Target, a DUF4279 domain-containing protein from Jeotgalibacillus: MVYFKLEAEDFSLEEITARLGISPTLTYKKGDLIHHMEGSSPSFQRSTRWHYGTEEESFDVKVQLDKVLSMLHGKEEVIKTVKTELNAACKIVIVIYMEEGITPGLYLDLPQINFIHSIQAEVDVDLYAHPYADME

Starting binder, an antibody Fv: VH: EVQLQQSGPELVKPGASVKISCKTSGYMLFYLGLYWVKQSLGKSLEWIGGNEGYSGKATYKQFFKGKATLTVDKSSSTAYMELRSLTSEDSAVYYCARASLFQQYGMGFWGQGTSVTVSS VL: DIVMTQSQKFMSTSVGDRVSVTCKSSQNVYKFLAWYQQKPGQSPKALIYSTSMRLSGVPDHFTGSGSGTDFTLTISNVQSADLAEYFCQQYEYYPYTFGGGTKLEIK

Predicted structure:
């Protein structure tokens, strides 16, 4: 899974959606309840977050990254303007679910790196591992 | 493309048991939960329970405790629901459903359904 | 258990119309509300999660809104392919519960 994240203390999700011209795939509003297991103490979102990403359950990180970046293409100036106005963090988040010790590899080409830099975004990789296949 | 493939229709006698399988593509049963839903003819959907993705722990709606047993075989990416002591009230279509990566706790993907008919 | 109420069991509309399907919960479920479409003879298909987030491949003429206890699925510019039953579902508290459904008929 790959997604672009815009995060700040708080902002209008509707306004940002309109300015970017992109329908988000996931949003969180500051003060919203975090989904919790029954019997645990409730906790609440500490920030507002706007995501656009892929729903693909594949190891092909490069294809997913290309899809996300292509949606952001032409939005570089509005993203940078919004980042400054909101004092926001911009990230490209890459989530990898490993299977039986197999890793998909992570490869960023120069066009991808240049585009990510042009929107002043950081790259954040979340790795989830399962024990090796001899456990099957 | 995520697909959940359920076992075929069951015609069974009262008092019997049936075991329904749900095979998911990929390996997401290690990370995401899987749920079971009952739909009786002319009625709404009823949540039976599910298995947690990481632990595999089963959770049941109270009515289905003792009726249903929910298990997962992570090596084959297959979930199972066993219904025991069948009566005519158990005649329904049974669905498995899995969370999507965005929902984590919802039912983003559904199986095709398994019809269970209990007849005397 | 949280009761999900869809007050309209049947709705009749025409192609091109705007239709709103409503759903009320007996308790605050915050934003943990999903919408499903079930066409005749088919399994349910997820449309909306987290009140307003469309799943991939869901047409943008489906929009979700609301919060807390009052939720709405809006179908703009209704198409003949939208002939289905629509269910809301809360997923905040176990057991998860569904609304009774709203059957949309196209004239």
């Amino acid at each position: 899974m790959v997604y672009f994240k815009l995060e700040a203390e708080d902002f209008s999700l509707e306004e940002i959606t309109a300015r970017l011209g992109i329908s988000p795939t996931l949003t969180y509003k500051k003060g919203d309840l975090i989904h919790h297991m029954e019997g645990s103490s409730p906790s609440f979102q500490r920030s507002t977050r706007w995501h656009y990403g892929t729903e693909e359950e594949s190891f092909d990180v490069k294809v997913q990254l290309d899809k996300v970046l292509s949606m952001l293409h032409g939005k570089e100036e509005v993203i940078k303007t919004v980042k400054t106005e909101l004092n926001a963090a911009c990230k490209i988040v890459i989530v990898i679910y490993m299977e039986e010790g197999i890793t998909p590899g992570l490869y960023l080409d120069l066009p991808q790196i240049n585009f990510i830099h042009s929107i002043q975004a950081e790259v954040d990789v979340d790795l989830y591992a399962h024990p090796y296949a001899d456990m099957e | 493309e995520v697909q959940l493939q359920q076992s075929g229709p069951e015609l069974v006698k009262p008092g019997a048991s049936v075991k329904i399988s749900c095979k998911t593509s990929g390996y997401m049963l290690f990370y995401l939960g899987l749920y079971w839903v009952k739909q009786s003819l002319g009625k709404s959907l009823e949540w039976i329970g599910g298995n947690e993705g990481y632990s595999g722990k089963a959770t049941y709606k109270q009515f289905f405790k003792g009726k249903a047993t929910l298990t997962v075989d992570k090596s084959s990416s297959t979930a199972y629901m066993e219904l025991r002591s069948l009566t005519s009230e158990d005649s329904a279509v049974y669905y498995c459903a899995r969370a999507s990566l965005f929902q984590q706790y919802g039912m983003g993907f559904w199986g095709q359904g398994t019809s269970v008919t209990v007849s005397s | 258990d949280i009761v999900m109420t869809q007050s309209q069991k049947f709705m009749s509309t025409s192609v091109g119309d705007r239709v709103s399907v409503t759903c009320k919960s007996s308790q605050n479920v915050y934003k943990f509300l999903a919408w499903y479409q079930q066409k005749p003879g088919q399994s349910p298909k997820a449309l909306i999660y987290s009140t307003s987030m469309r799943l991939s491949g869901v047409p943008d003429h489906f929009t979700g809104s609301g919060s807390g206890t009052d939720f709405t699925l809006t179908i703009s510019n209704v198409q003949s392919a939208d002939l289905a039953e629509y269910f809301c579902q809360q997923y905040e508290y176990y057991p998860y519960t569904f609304g009774g459904g709203t059957k949309l008929e196209i004239k």

The site spanned target strands bearing Met1, Leu26 and Tyr97, an acidic loop at Glu55 to Glu57, and loops around His35, Glu99 and His130. Binder residues carry H: or L: for the heavy or light chain, and target residues have no prefix. Numbering runs sequentially along each chain rather than by an antibody scheme.

At the start, CDR-H3 lay against Met1 and the acidic loop, CDR-H1 met Tyr97 and its surroundings, and the light chain covered Leu26, Leu33 and His35. Every structure and outcome here reflects a computed view of the interface, and none was measured.

The first candidate, L:Tyr93Ser in CDR-L3, made for a better predicted binder. Neither the tyrosine nor the smaller serine kept a steady contact with the target, so the contacts did not explain the gain. This candidate became the reference, the best design so far and the base for further swaps.

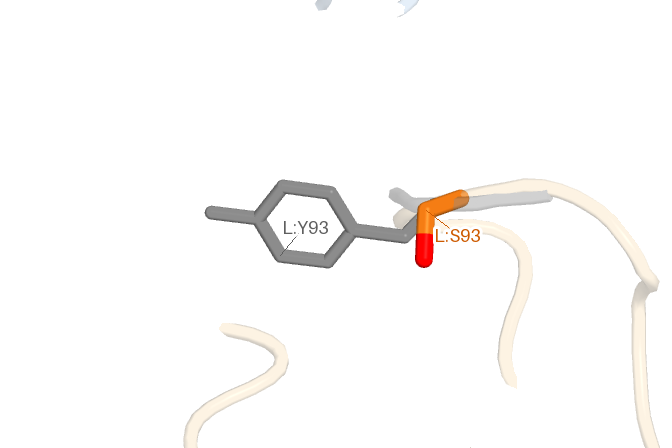
L:Tyr93Ser, with the old side chain gray and the new one orange; target residues, blue in the close-ups, were too distant to draw here. Here and below, any dashes link polar atoms that lie close in one sampled model; only those that persist from model to model count as bonds in the text.

Predicted binding after H:Arg98Lys and H:Phe102Ser, both in CDR-H3, was far worse than that of the reference. The arginine had formed a salt bridge with Glu57, and the phenylalanine had rested against Met1 and Glu55. The candidate could not be placed reliably on the target. Lysine's shorter reach or the loss of the ring could have been responsible, and both swaps were dropped.

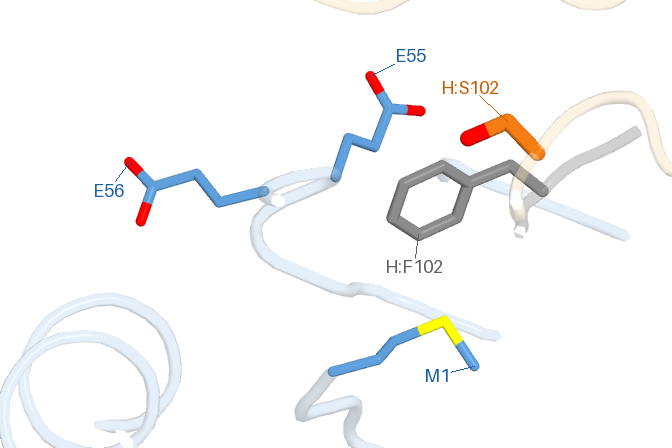
H:Phe102Ser laid onto the earlier design's pose, beside target Met1, Glu55 and Glu56.

With H:Phe102Trp and the framework swap L:Tyr49Phe, affinity was predicted to rise sharply. Tryptophan kept the contacts with Met1 and Glu55, added Tyr3, Thr25, Leu26, His51 and Gly53, and hydrogen-bonded to the Thr54 backbone. L:Phe49 lost the tyrosine's hydrogen bond to the Thr25 backbone and its packing against Leu26. The larger indole, with its NH donor, plausibly filled this patch better, although neither swap was tested alone. Both entered the reference.

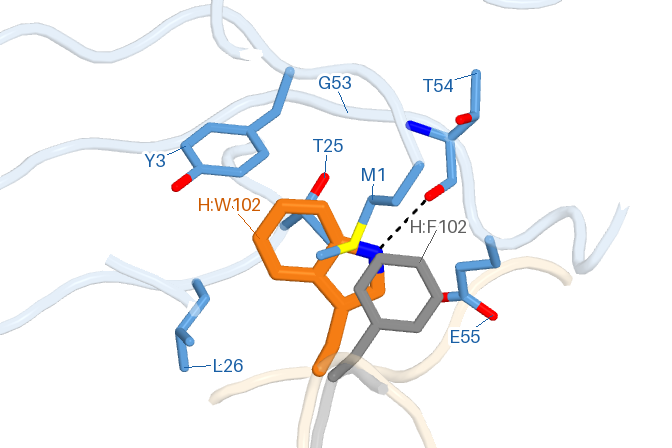
H:Phe102Trp among target Met1, Tyr3, Thr25, Leu26, Gly53, Thr54 and Glu55.

For H:Phe30Lys in CDR-H1, the computed consequence for complex formation was a loss. The phenylalanine had no lasting target contact in this reference, whereas lysine formed a salt bridge with Glu99. H:Tyr31 gained a hydrogen bond to Glu99, and L:Met53 reached Pro24. However, H:Tyr31 lost its bond to the Met98 backbone, H:Leu101 left Tyr97, and H:Trp102 left His51. Those losses may have outweighed the new charge pair, and the swap was not kept.

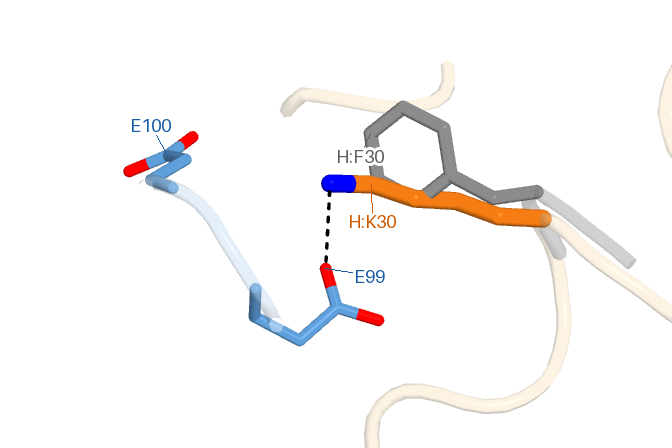
H:Phe30Lys beside target Glu99 and Glu100.

Relative to the reference, H:Gly33Asn in CDR-H1 with L:Glu92Leu in CDR-L3 gave a better predicted binder. Neither residue at H:33 engaged the target steadily. L:Glu92 had only grazed His35 and His36, and leucine only grazed Leu33 and His35. Removing a negative charge may have suited this acidic target, but the contacts offered no clear explanation. The pair was carried forward in the new reference.

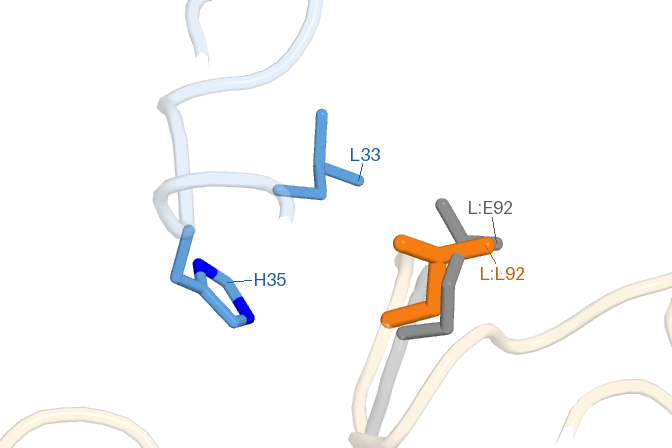
L:Glu92Leu near target Leu33 and His35.

H:Phe30Lys combined with H:Ala58Ile in CDR-H2 made for an essentially unchanged binder in the prediction. In this reference H:Phe30 lay against His130, while lysine merely brushed Glu99 and Glu100. H:Tyr31 also lost its contact with Ala129. Position H:58 had no stable target partner with either side chain, and the reference stood.

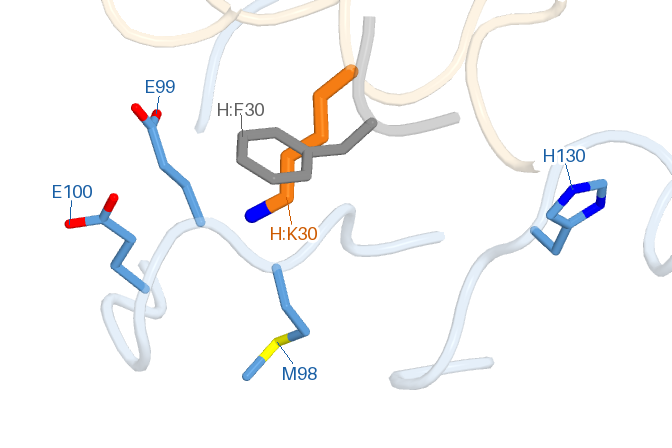
H:Phe30Lys with target Met98, Glu99, Glu100 and His130.

Modelled binding after H:Phe30Lys and the CDR-H3 swap H:Ala99Ser was on par with the reference. Lysine leaned on Glu99 in place of the ring's contact with His130, and neither residue at H:99 held the target. Elsewhere, H:Lys57 formed a salt bridge with Glu38 and the L:Leu92 backbone bonded to His35, but H:Glu52 came near the like-charged Glu38. H:Tyr27 lost Met98 and its bond to the Tyr97 backbone, and H:Tyr31 lost Ala129. Gains and losses may have cancelled, and neither swap was retained.

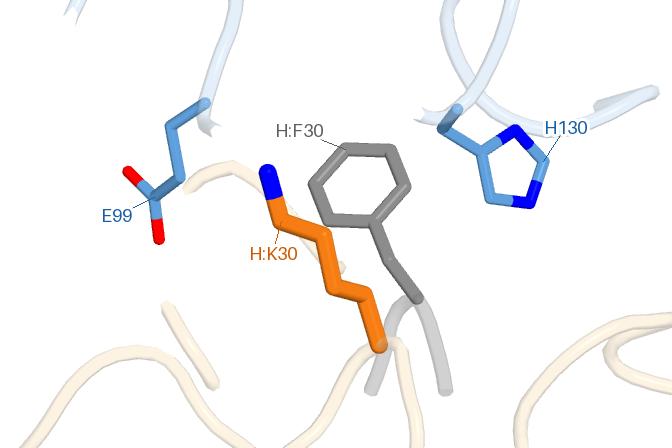
H:Phe30Lys near target Glu99 and His130.

When the binder carried H:Tyr27Phe in CDR-H1 and L:Phe32Pro in CDR-L1, its predicted affinity fell steeply. H:Tyr27 had packed against Phe59, Tyr97, Met98 and Glu99 and hydrogen-bonded to the Tyr97 backbone. Without the hydroxyl, the ring sat against Glu57, Ser58 and Phe59. L:Phe32 had covered Leu33 and His35, while proline scarcely reached Leu33.

New contacts from L:Leu92 and L:Tyr94 came with losses between H:Tyr31 and Met98, H:Trp102 and His51, and L:Tyr91 and His35. Separate parts of the interface were disturbed together, so neither swap could take sole blame. Both were discarded.

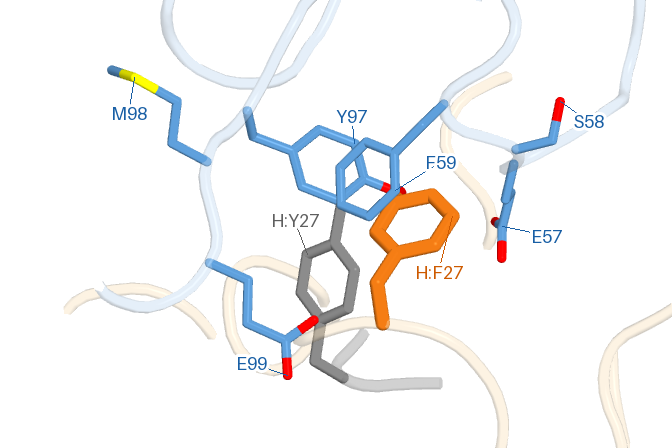
H:Tyr27Phe among target Glu57, Ser58, Phe59, Tyr97, Met98 and Glu99.

H:Phe30Lys, tried alone on the current reference, made no appreciable difference to computed complex formation. It traded packing against His130 for a salt bridge with Glu99. H:Tyr27 gained Ser58 but lost Met98 and its Tyr97 backbone bond, and H:Trp102 lost Glu55. As on the earlier background, the charge pair seemed to come at a cost to other contacts, though here the exchange was about even. The reference was kept.

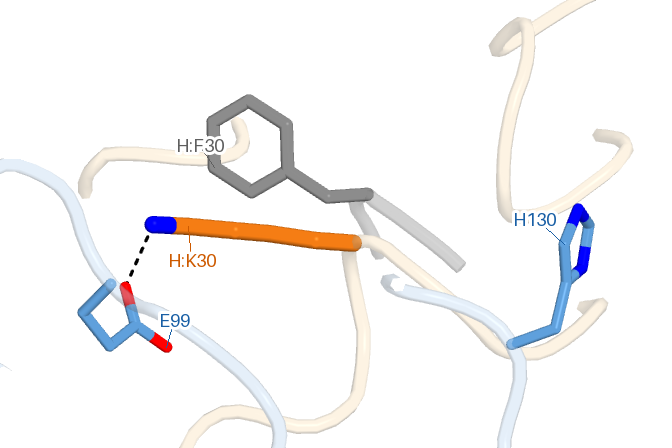
H:Phe30Lys alongside target Glu99 and His130.

Compared with the reference, H:Ala99Ser and H:Gln103Asp in CDR-H3 gave an equivalent predicted binder. H:99 again had no steady partner, and aspartate gave up the glutamine's faint touch on Leu26, against which L:Phe49 now settled. Both swapped positions appeared peripheral, and the pair was not adopted.

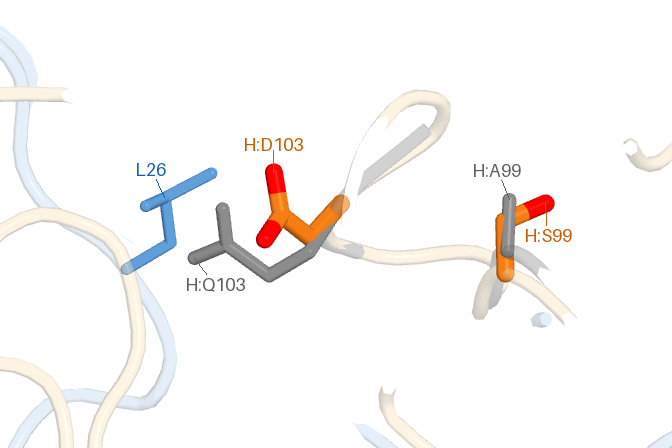
H:Gln103Asp and H:Ala99Ser with target Leu26.

H:Tyr54Lys in CDR-H2 made for a binder of about the same predicted strength. The tyrosine had rested on Pro131, and lysine found no lasting partner. Aromatic rings often pack well against proline, but this contact apparently contributed little. The reference kept its tyrosine.

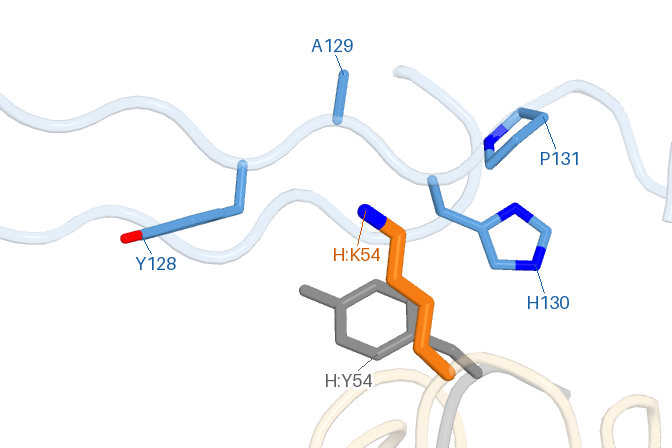
H:Tyr54Lys near target Tyr128, Ala129, His130 and Pro131.

Expected binding after H:Phe30Lys together with H:Tyr54Lys was level with that of the reference. H:Lys30 both paired with Glu99 and kept the packing against His130. The Pro131 contact disappeared again, as did that between H:Tyr27 and Met98. Extra positive charge on this side seemed to bring no net benefit, and the reference was unchanged.

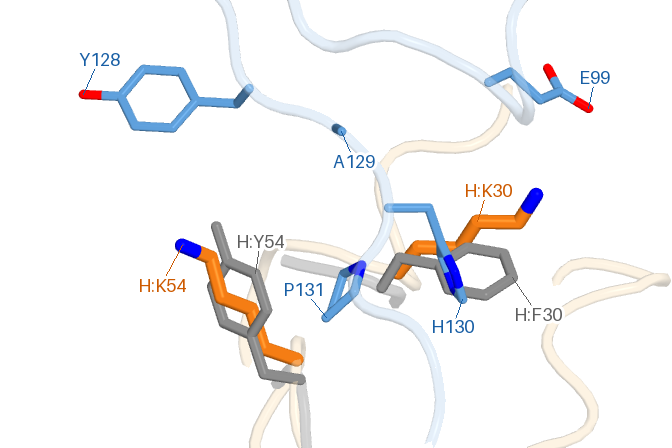
H:Tyr54Lys and H:Phe30Lys with target Glu99, Tyr128, Ala129, His130 and Pro131.

With H:Arg98Glu and the CDR-L1 swap L:Tyr30Phe, affinity was predicted to fall by a large margin. The reference had H:Arg98 paired with Glu57 and L:Tyr30 against Leu33, but the candidate yielded no trustworthy pose. Placing a carboxylate beside the acidic loop seemed a likelier cause than removing a hydroxyl, although the swaps were not separated. Neither was kept.

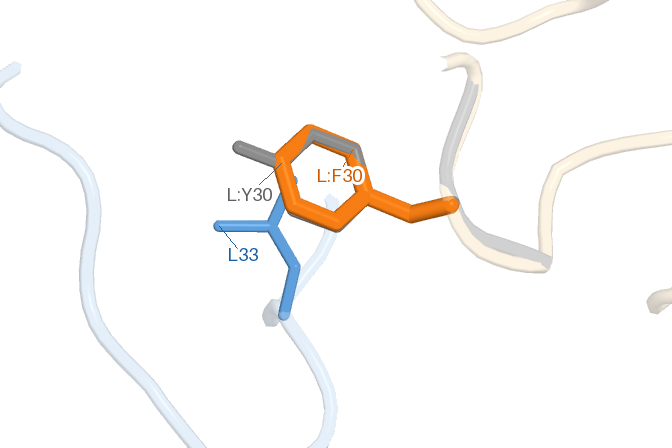
L:Tyr30Phe laid onto the earlier design's pose, beside target Leu33.

For H:Phe109Tyr in CDR-H3, the modelled effect on complex formation was negligible. Phenylalanine had skimmed Glu57, and tyrosine skimmed Glu55 as well. The added hydroxyl formed no steady hydrogen bond with the target, consistent with a position at the rim. The swap was set aside.

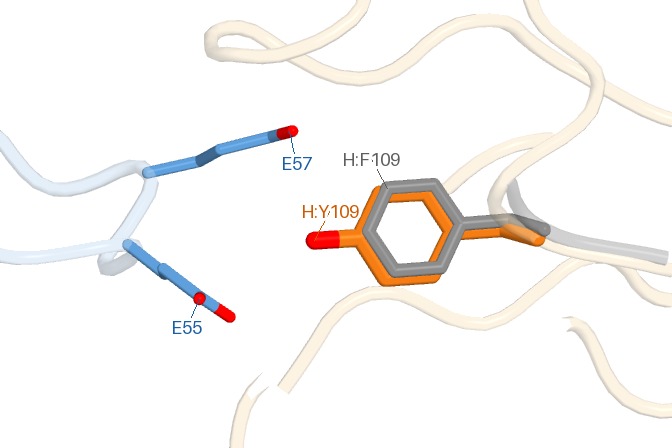
H:Phe109Tyr near target Glu55 and Glu57.

Relative to the reference, L:Leu55Met in CDR-L2 produced a comparable predicted binder. One hydrophobic side chain replaced another of similar size, and neither was in sustained contact with the target. Leucine stayed.

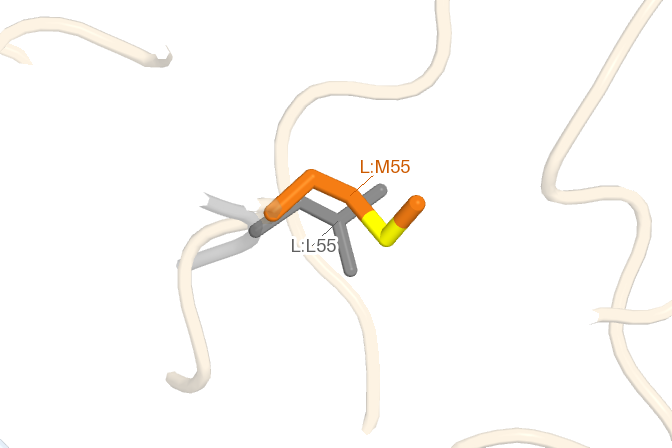
L:Leu55Met, with no target residue close enough to draw.

H:Leu101Ala in CDR-H3 made for a worse predicted binder. Leucine had packed against Met1, Glu57 and Tyr97, and alanine no longer reached Glu57. Neighbouring H:Trp102 also lost Thr25 and His51, suggesting that leucine's bulk both covered the target and helped seat the tryptophan. The swap was rejected.

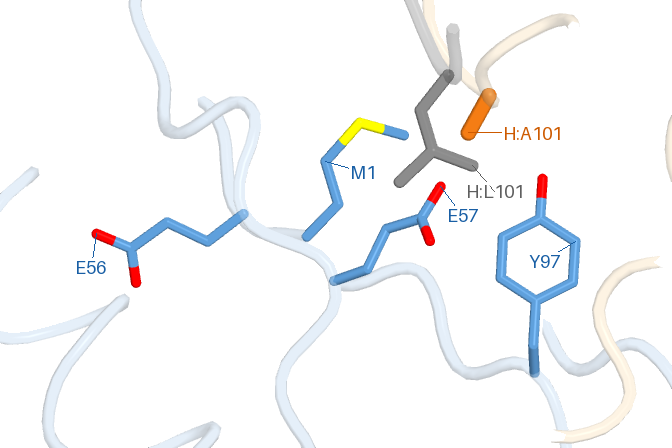
H:Leu101Ala among target Met1, Glu56, Glu57 and Tyr97.

The best design overall carried H:Gly33Asn, H:Phe102Trp, L:Tyr49Phe, L:Glu92Leu and L:Tyr93Ser. It was predicted to bind far better than the start, with a confidently modelled interface.

Final binder: VH: EVQLQQSGPELVKPGASVKISCKTSGYMLFYLNLYWVKQSLGKSLEWIGGNEGYSGKATYKQFFKGKATLTVDKSSSTAYMELRSLTSEDSAVYYCARASLWQQYGMGFWGQGTSVTVSS VL: DIVMTQSQKFMSTSVGDRVSVTCKSSQNVYKFLAWYQQKPGQSPKALIFSTSMRLSGVPDHFTGSGSGTDFTLTISNVQSADLAEYFCQQYLSYPYTFGGGTKLEIK

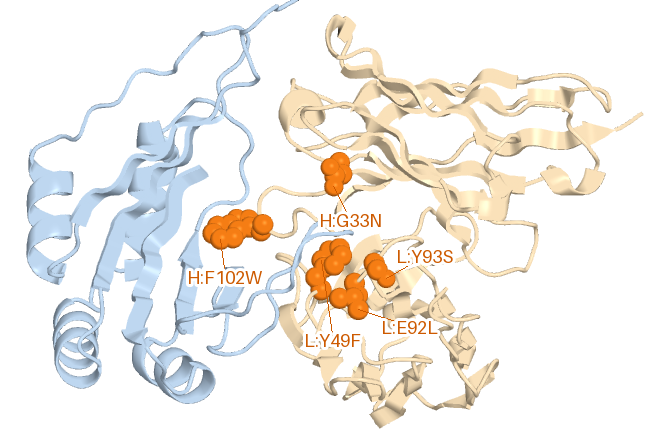
The final complex, with the target pale blue, the binder pale orange and side chains that differ from the start as orange spheres.

Taken together, the predictions favored a CDR-H3 with arginine at H:98 facing Glu57, a bulky hydrophobic residue such as leucine at H:101, and tryptophan at H:102 spanning the patch around Met1 and bonding to the Thr54 backbone. Of these, only H:101 was probed by a lone swap. On one flank, the favored design used H:Tyr27 and H:Tyr31 for ring packing and hydrogen bonds to the target backbone around Tyr97 and His130. On the other, aromatic residues at L:30, L:32, L:91 and H:105 covered the Leu33 and His35 loop, while L:Lys31 paired with Asp32. Serine at L:93, and asparagine at H:33 together with leucine at L:92, were also favored, for reasons the contacts left open.

The predictions disfavored trimming H:Leu101, and strongly disfavored the paired swaps that replaced H:Arg98 or changed H:Tyr27 and L:Phe32 together. Lysine at H:30 or H:54 brought no predicted gain despite the target's acidity, so a new salt bridge at the rim appeared less useful than preserving the close packing and backbone hydrogen bonds at the centre.